Researcher: The target is an excisionase family DNA-binding protein from Geodermatophilaceae: MTTRATQGPDVGRSPLLTVAQAGEYLGTGERFIRRLITERRIAYVKVGKYVRLERSTLDTFVDAGRVHSQR

The starting binder is a nanobody: EVQLVESGGGTVQPGGSLRLSCEVSGTGFGIFRMGWDRQAPGKQRELVATILSSGSITYADSVKGRFAISRDKDKNTVYLEMNNLKPEDTAVYYCDVDVIDEEYFRVIRSWGQGTQVTVSS

The two are predicted to dock like this:
């Protein structure tokens, strides 16, 4: 019998994050996000002159980077 | 290399409490997800609780209200406070993490060796 974990109140929105917030989201920090942008490994948007990242784009980055074997 | 050190298991009476901890060490990675799975003999491994780097928390229905997950970001340590323990909570509990390897842009899932929790009268 498998018990499904209850999902929190995540309403499914994809907010725009600052570079700092994106780093916190991934657990890596801001420098890593800036490196992703510089190496063109992640899409971002400009709001005026400010860089923003969609949370959905960060989720896609994580999913694309998964190693498909369990340790 | 990601290293996981689990502790806090043991034997308690029904209604008792235990606190599990798992310290994640190493360099060159970010920690995206930390959590706990468990596996009782002859049963499938099941998710118990997770906490994302964002602070988002998920619990299995069977433990909601009794267990609490938390983390200490400064020490890369995740905790599981287990209260009102029942015989059906008896299992090996595994620390379960997703890390982002910053050098190679990979997401790696790792488990600890597990710690036994036994609830018996």
């Amino acid at each position: 019998m498998t018990t499904r974990a209850t999902q929190g109140p995540d309403v499914g929105r994809s907010p725009l994050l600052t570079v700092a917030q994106a780093g916190e989201y991934l657990g890596t920090g801001e420098r890593f996000i800036r490196r992703l942008i510089t190496e063109r490994r992640i899409a971002y948007v400009k709001v005026g002159k400010y860089v923003r990242l969609e949370r959905s784009t960060l989720d896609t980055f994580v999913d694309a980077g998964r190693v498909h074997s369990q340790r | 290399e990601v290293q996981l050190v689990e502790s806090g298991g043991g034997t308690v009476q029904p209604g008792g409490s235990l606190r599990l901890s798992c310290e994640v060490s190493g360099t060159g990675f970010g920690i995206f997800r930390m959590g706990w799975d468990r596996q009782a003999p002859g049963k499938q491994r099941e998710l118990v609780a997770t906490i994302l780097s964002s602070g988002s928390i998920t619990y299995a229905d069977s433990v909601k209200g009794r267990f609490a997950i938390s983390r200490d970001k400064d020490k890369n340590t995740v905790y599981l406070e287990m209260n009102n323990l029942k015989p059906e909570d008896t299992a090996v509990y595994y620390c379960d993490v997703d890390v982002i390897d910053e050098e190679y842009f990979r997401v790696i899932r790792s488990w600890g060796q597990g710690t036994q929790v036994t609830v018996s009268s």

How does it sit?

Modeller: Numbering each chain sequentially, its CDR3 loop lays Ile100, Glu102 and Phe105 around target Phe32, while Val107 pairs with the backbone of target Gly65 and Val67. CDR1 and CDR2 meet target Glu24 through Gly27. All structures here are computed, and binding effects are predicted from those modelled interfaces rather than measured.

Researcher: What do binder mutations S53L and S110Y do?

Modeller: Ser53 hydrogen-bonds to the backbone of target Glu24 and Gly27; Ser110 has no steady contact. The pair ranks lower than the start, our baseline. No reliable pose emerges, though leucine may crowd the target backbone.

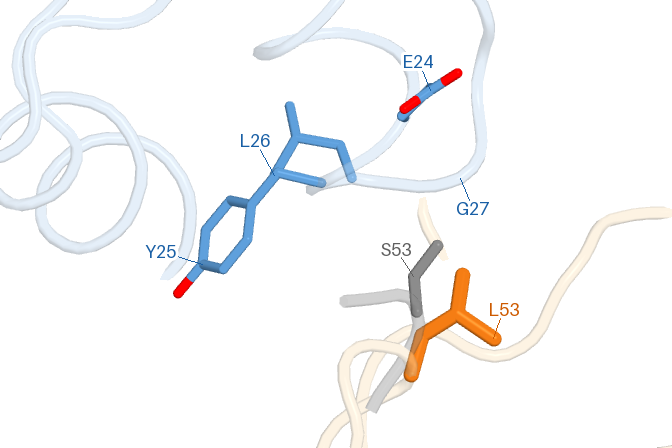
S53L beside target Glu24 to Gly27, with the old side chain gray, the new orange and target residues blue. Here and below, any dashes link polar atoms that lie close in one sampled model; a bond that most other predictions lack is treated as absent in the text.

Researcher: And G30S, Y59F and D98N?

Modeller: Gly30 grazes target Gly27 and Thr28, Tyr59 has no steady partner, and Asp98 forms a salt bridge with target Arg66. Computed binding goes down. The placement is uncertain, but losing the negative charge facing Arg66 is a plausible cause.

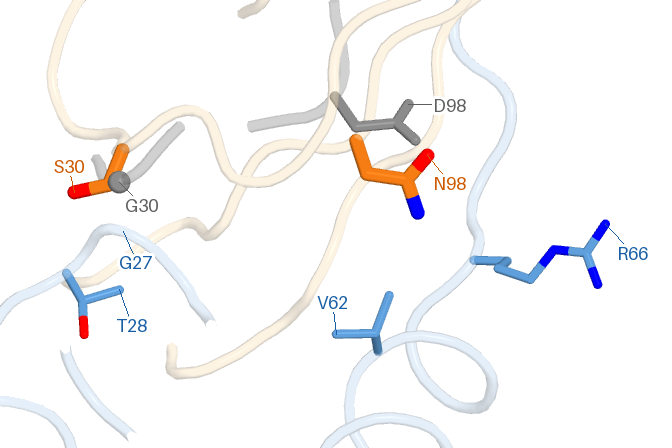
G30S and D98N with target Gly27, Thr28 and Arg66.

Researcher: What about F32L with V107Q?

Modeller: Binder Phe32 rests against target Tyr25, Leu26 and Val62, and Val107 against target Val62, Gly65 and Arg66. The trial is predicted to be neutral, so the baseline stays. The pose changes, however: Leu32 meets target Leu16, Val45, Val47 and Arg52, and Gln107 hydrogen-bonds to that arginine. This says little about whether either suits the original site.

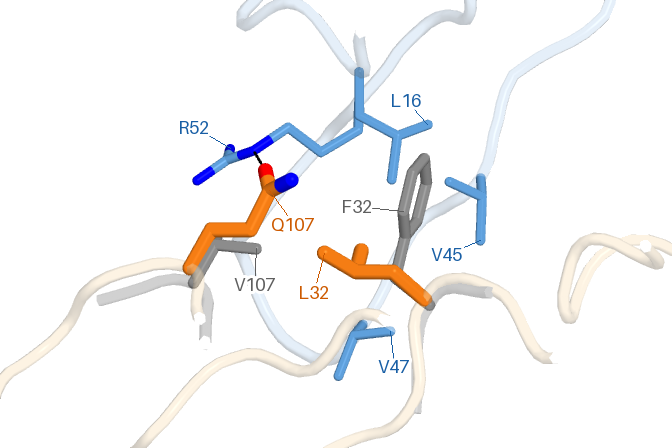
F32L and V107Q near target Leu16, Val45, Val47 and Arg52, with the old binder laid onto the new pose.

Researcher: How do E102R and V107I fare?

Modeller: Glu102 lies against target Thr28 and Phe32, its backbone bonding to target Arg35, while Val107 makes its backbone pairing. The variant comes out far behind in the prediction, without a dependable pose. Arg35 might repel the new arginine, or isoleucine might fit poorly.

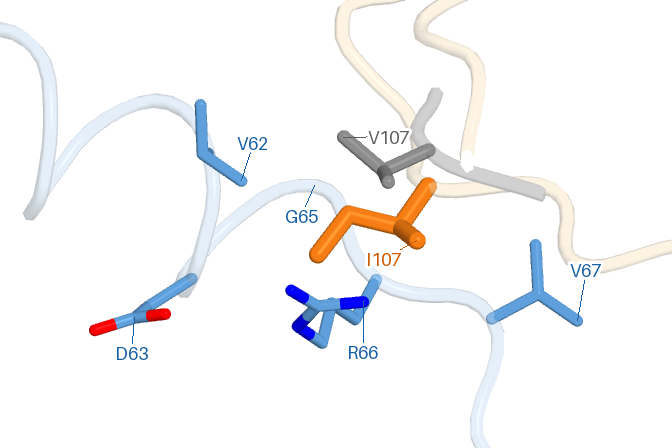
V107I near target Val62, Gly65 and Val67, with the variant laid onto the earlier pose.

Researcher: And G30Y with E103P?

Modeller: Gly30 only brushes target Gly27 and Thr28, as Glu103 does target Arg35. This is computed to be strongly unfavorable. There is no trustworthy pose, and those light contacts don't explain the drop. Replacing flexible glycine or adding rigid proline could distort the loops.

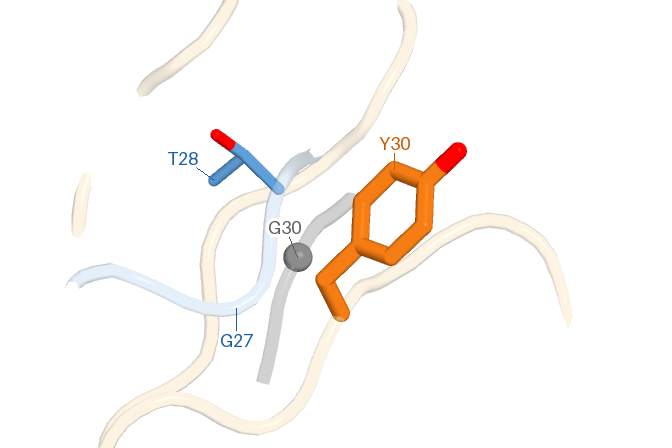
G30Y beside target Gly27 and Thr28.

Researcher: What happens with S53V, V107I and I108L?

Modeller: Ser53 and Val107 both bond to target backbone, and Ile108 skims target Val67. Computed binding goes down sharply, and the placement is unresolved. V107I has now appeared in two large losses, suggesting limited room there, though other mutations accompanied it each time.

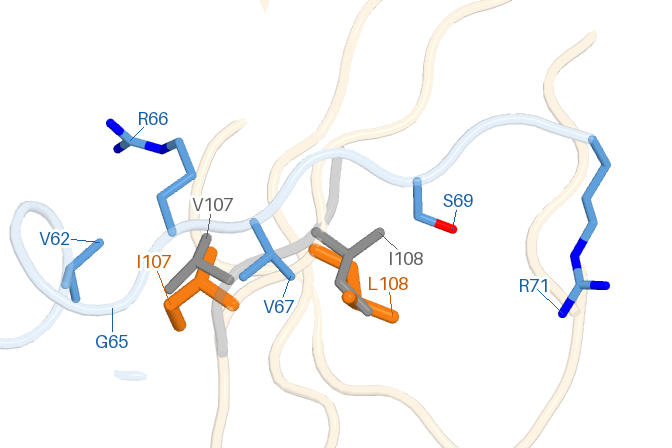
V107I and I108L with target Val62, Gly65, Arg66 and Val67.

Researcher: What about S54A and R109S?

Modeller: Ser54 leans on target Tyr25; Arg109 has no lasting contact. The pair ranks about level and is not kept. Ala54 hardly reaches Tyr25, while Ser109 hydrogen-bonds to target Arg66 and pairs with the backbone of target Val67 and Ser69. Losses elsewhere, including binder Ile31's backbone bond to target Gly27, may cancel those gains.

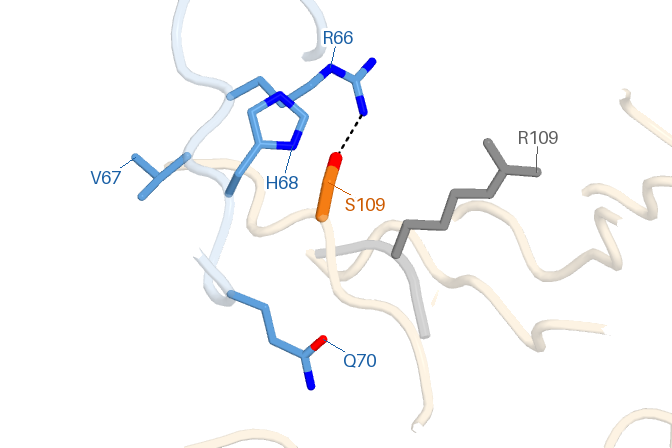
R109S beside target Arg66, Val67 and His68.

Researcher: And S53G with F105R?

Modeller: Ser53 bonds to target backbone, and Phe105 nestles among target Phe32, Arg35, Leu36, Glu39 and Arg41. The combination is predicted to be deleterious. No clear pose results, but arginine probably suits that partly hydrophobic, arginine-flanked patch poorly.

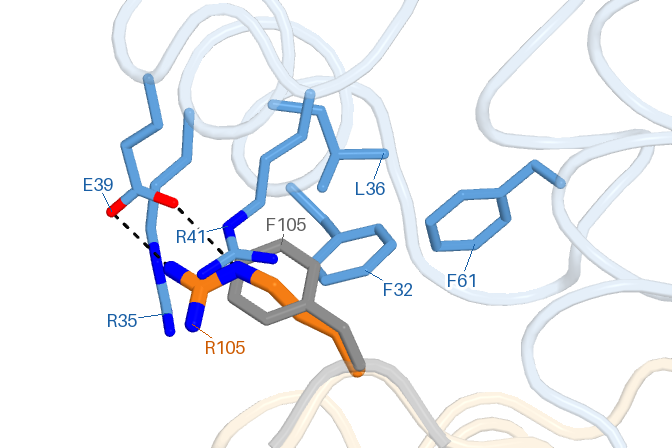
F105R among target Phe32, Arg35, Leu36 and Arg41.

Researcher: What do D98E and E102F do?

Modeller: Asp98 pairs with target Arg66, and Glu102 covers target Thr28 and Phe32. This variant comes out far ahead in the prediction and becomes the baseline. Glu98 keeps the salt bridge, and Phe102 keeps the same neighbors and the backbone bond to target Arg35. Some contacts lapse, including binder Val107's bond to target Val67 and binder Phe32's contact with target Tyr25. An aromatic ring likely suits target Phe32 better than a carboxylate, and the longer Glu98 may reach Arg66 more easily, but neither effect is isolated.

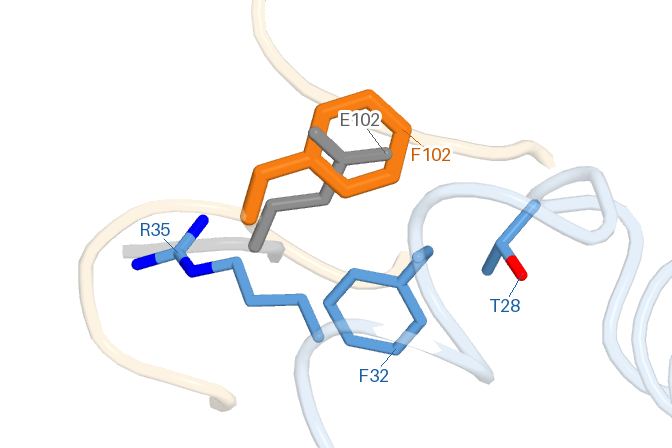
E102F with target Thr28, Phe32 and Arg35.

Researcher: How about S54G, S56R and F105H?

Modeller: Ser54 touches target Tyr25, Ser56 has no regular partner, and Phe105 now contacts target Phe32, Arg35, Leu36, Arg41 and Phe61. The trial ranks far lower than the new baseline. Its contacts are uncertain, though histidine may be too polar for that patch.

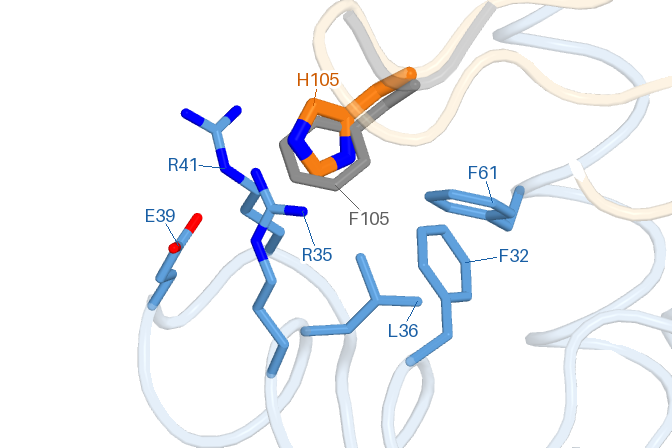
F105H near target Phe32, Leu36 and Phe61, with the variant laid onto the earlier pose.

Researcher: And I31L, T58S and F105E?

Modeller: Ile31 shares a backbone bond with target Gly27, Thr58 lacks steady contact, and Phe105 occupies the same patch. Computed binding falls steeply, leaving no credible pose. Burying a charge against target Leu36 and Phe61 would probably be costly, even with arginines nearby.

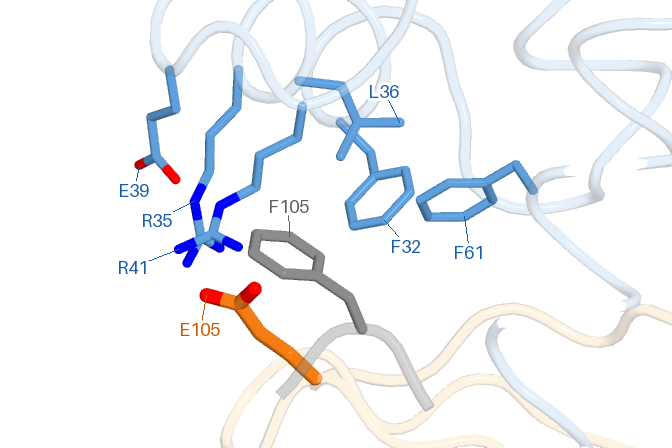
F105E near target Arg35, Leu36, Arg41 and Phe61, with the variant laid onto the earlier pose.

Researcher: What happens with F32W and S54I?

Modeller: Binder Phe32 sits against target Leu26 and Val62, and Ser54 against target Tyr25. The pair is computed to be unfavorable. Both replacements keep those contacts, and Trp32 also reaches Tyr25, but binder Ser53 loses its bond to target Gly27. The added bulk may nudge the loops out of place.

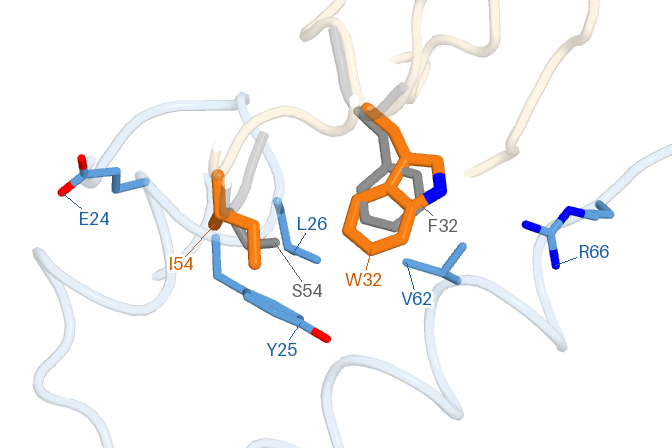
F32W and S54I with target Tyr25, Leu26 and Val62.

Researcher: And S54Y with S56L?

Modeller: Ser54 meets target Tyr25, while Ser56 holds nothing steadily. This comes out behind in the prediction. Tyr54 still meets Tyr25 and Leu56 finds no partner, so the contacts don't explain the loss.

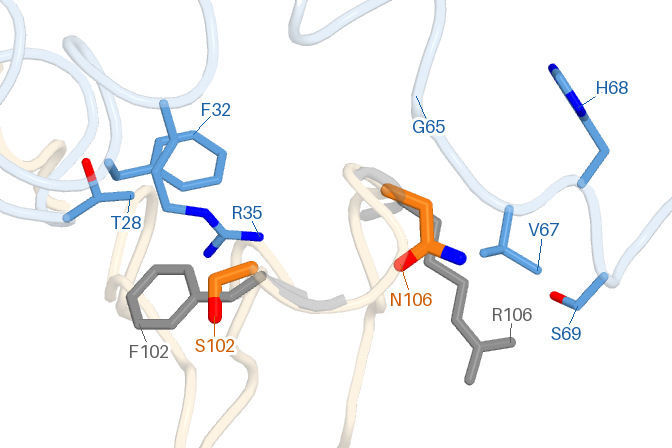
F102S and R106N with target Thr28, Phe32, Arg35, Gly65 and His68.

Researcher: I meant to ask first about those mutations, F102S and R106N, which come with I31N in the trial preceding S54Y and S56L. How do they fare?

Modeller: Ile31 bonds to target Gly27's backbone, Phe102 covers target Thr28 and Phe32, and Arg106 grazes target Gly65 and His68. The trio is predicted to be strongly deleterious, with no settled pose. Serine probably leaves target Phe32 uncovered. Neither this trio nor the subsequent S54Y and S56L pair is kept.

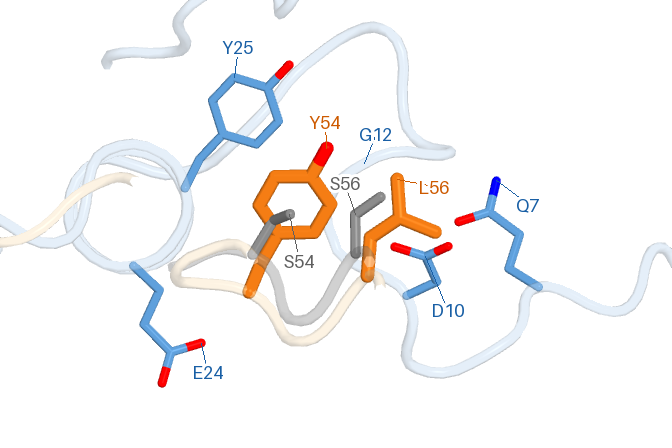
S54Y and S56L with target Glu24 and Tyr25.

Researcher: What about S53A and F105I?

Modeller: In this baseline, Ser53 bonds to the backbone of target Tyr25 and Gly27, and Phe105 fills the patch around target Leu36 and Phe61. Computed binding goes up, and both mutations are carried forward. Ala53 only skims target Glu24 through Gly27, so the serine's hydrogen bonds appear dispensable. Ile105 keeps the ring's partners, suggesting that hydrophobicity matters more there than aromaticity. Binder Arg33 also comes near target Arg66, a possible repulsion.

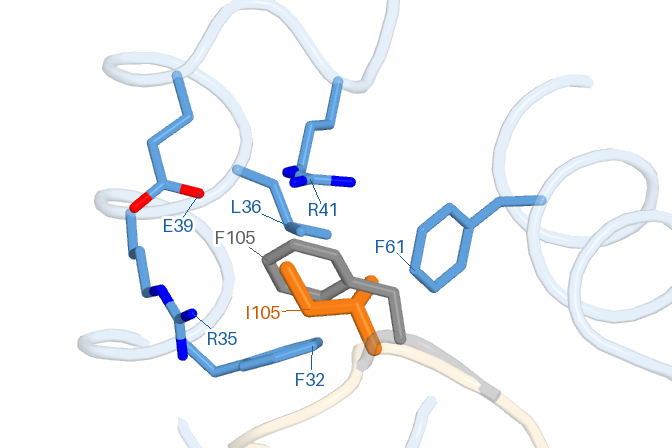
F105I among target Phe32, Leu36 and Phe61.

Researcher: And F32Y, Y104R and R106V?

Modeller: Binder Phe32 contacts target Leu26 and Val62, Tyr104 has no stable contact, and Arg106 brushes target Gly65. The variant ranks higher and becomes the baseline. Tyr32 keeps the same partners, Arg104 stays free, and Val106 settles against target Val67. Binder Val107 regains its backbone bond to Val67, and binder Arg33 is no longer close to target Arg66. A better-seated CDR3 and less repulsion may explain the gain, though no single mutation can be credited.

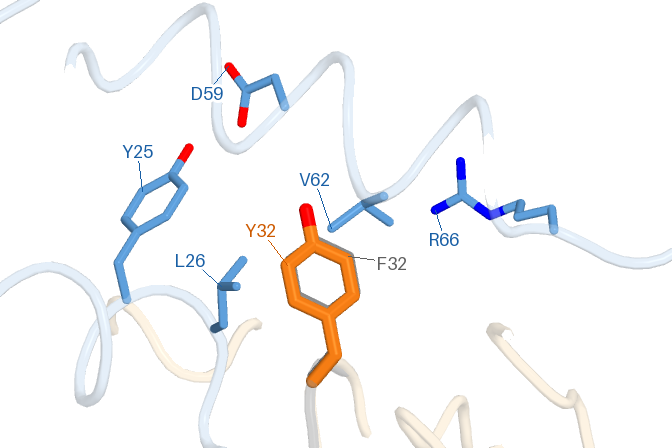
F32Y near target Leu26 and Val62, with the old binder laid onto the new pose.

Researcher: Which design is best overall?

Modeller: The one carrying F32Y, S53A, D98E, E102F, Y104R, F105I and R106V. It ranks far higher than the start, with a confidently predicted interface: EVQLVESGGGTVQPGGSLRLSCEVSGTGFGIYRMGWDRQAPGKQRELVATILASGSITYADSVKGRFAISRDKDKNTVYLEMNNLKPEDTAVYYCDVEVIDFERIVVIRSWGQGTQVTVSS

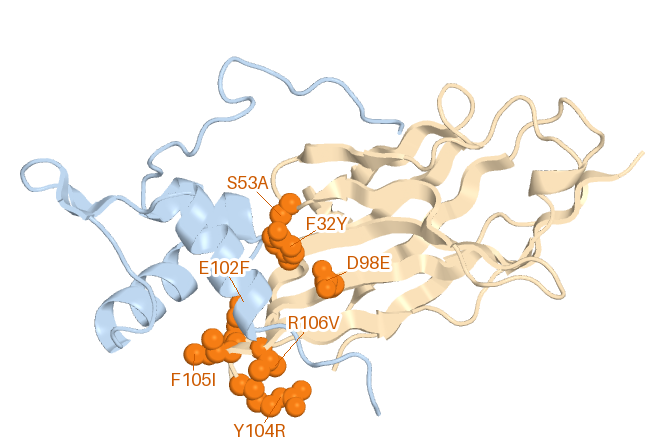
The final complex, with the target pale blue, the binder pale orange and side chains that differ from the start as orange spheres.

Researcher: What does this target want from a binder?

Modeller: The predictions favor a hydrophobic CDR3 face around target Phe32: Ile100, an aromatic ring at 102, and isoleucine or phenylalanine at 105, reaching target Leu36 and Phe61. They also favor an acid at 98 facing target Arg66, and valines at 106 and 107 along target Gly65 to Val67. In the other loops, they favor keeping Ile31's backbone bond, tyrosine or phenylalanine at 32 against target Leu26 and Val62, and alanine or serine at 53 and 54.

Since the mutations came in groups, each preference is an inference. With that caution, the predictions argue against charged or polar residues at binder position 105, arginine or serine at 102, neutralizing 98, isoleucine at 107, and bulky side chains at 53 or 54.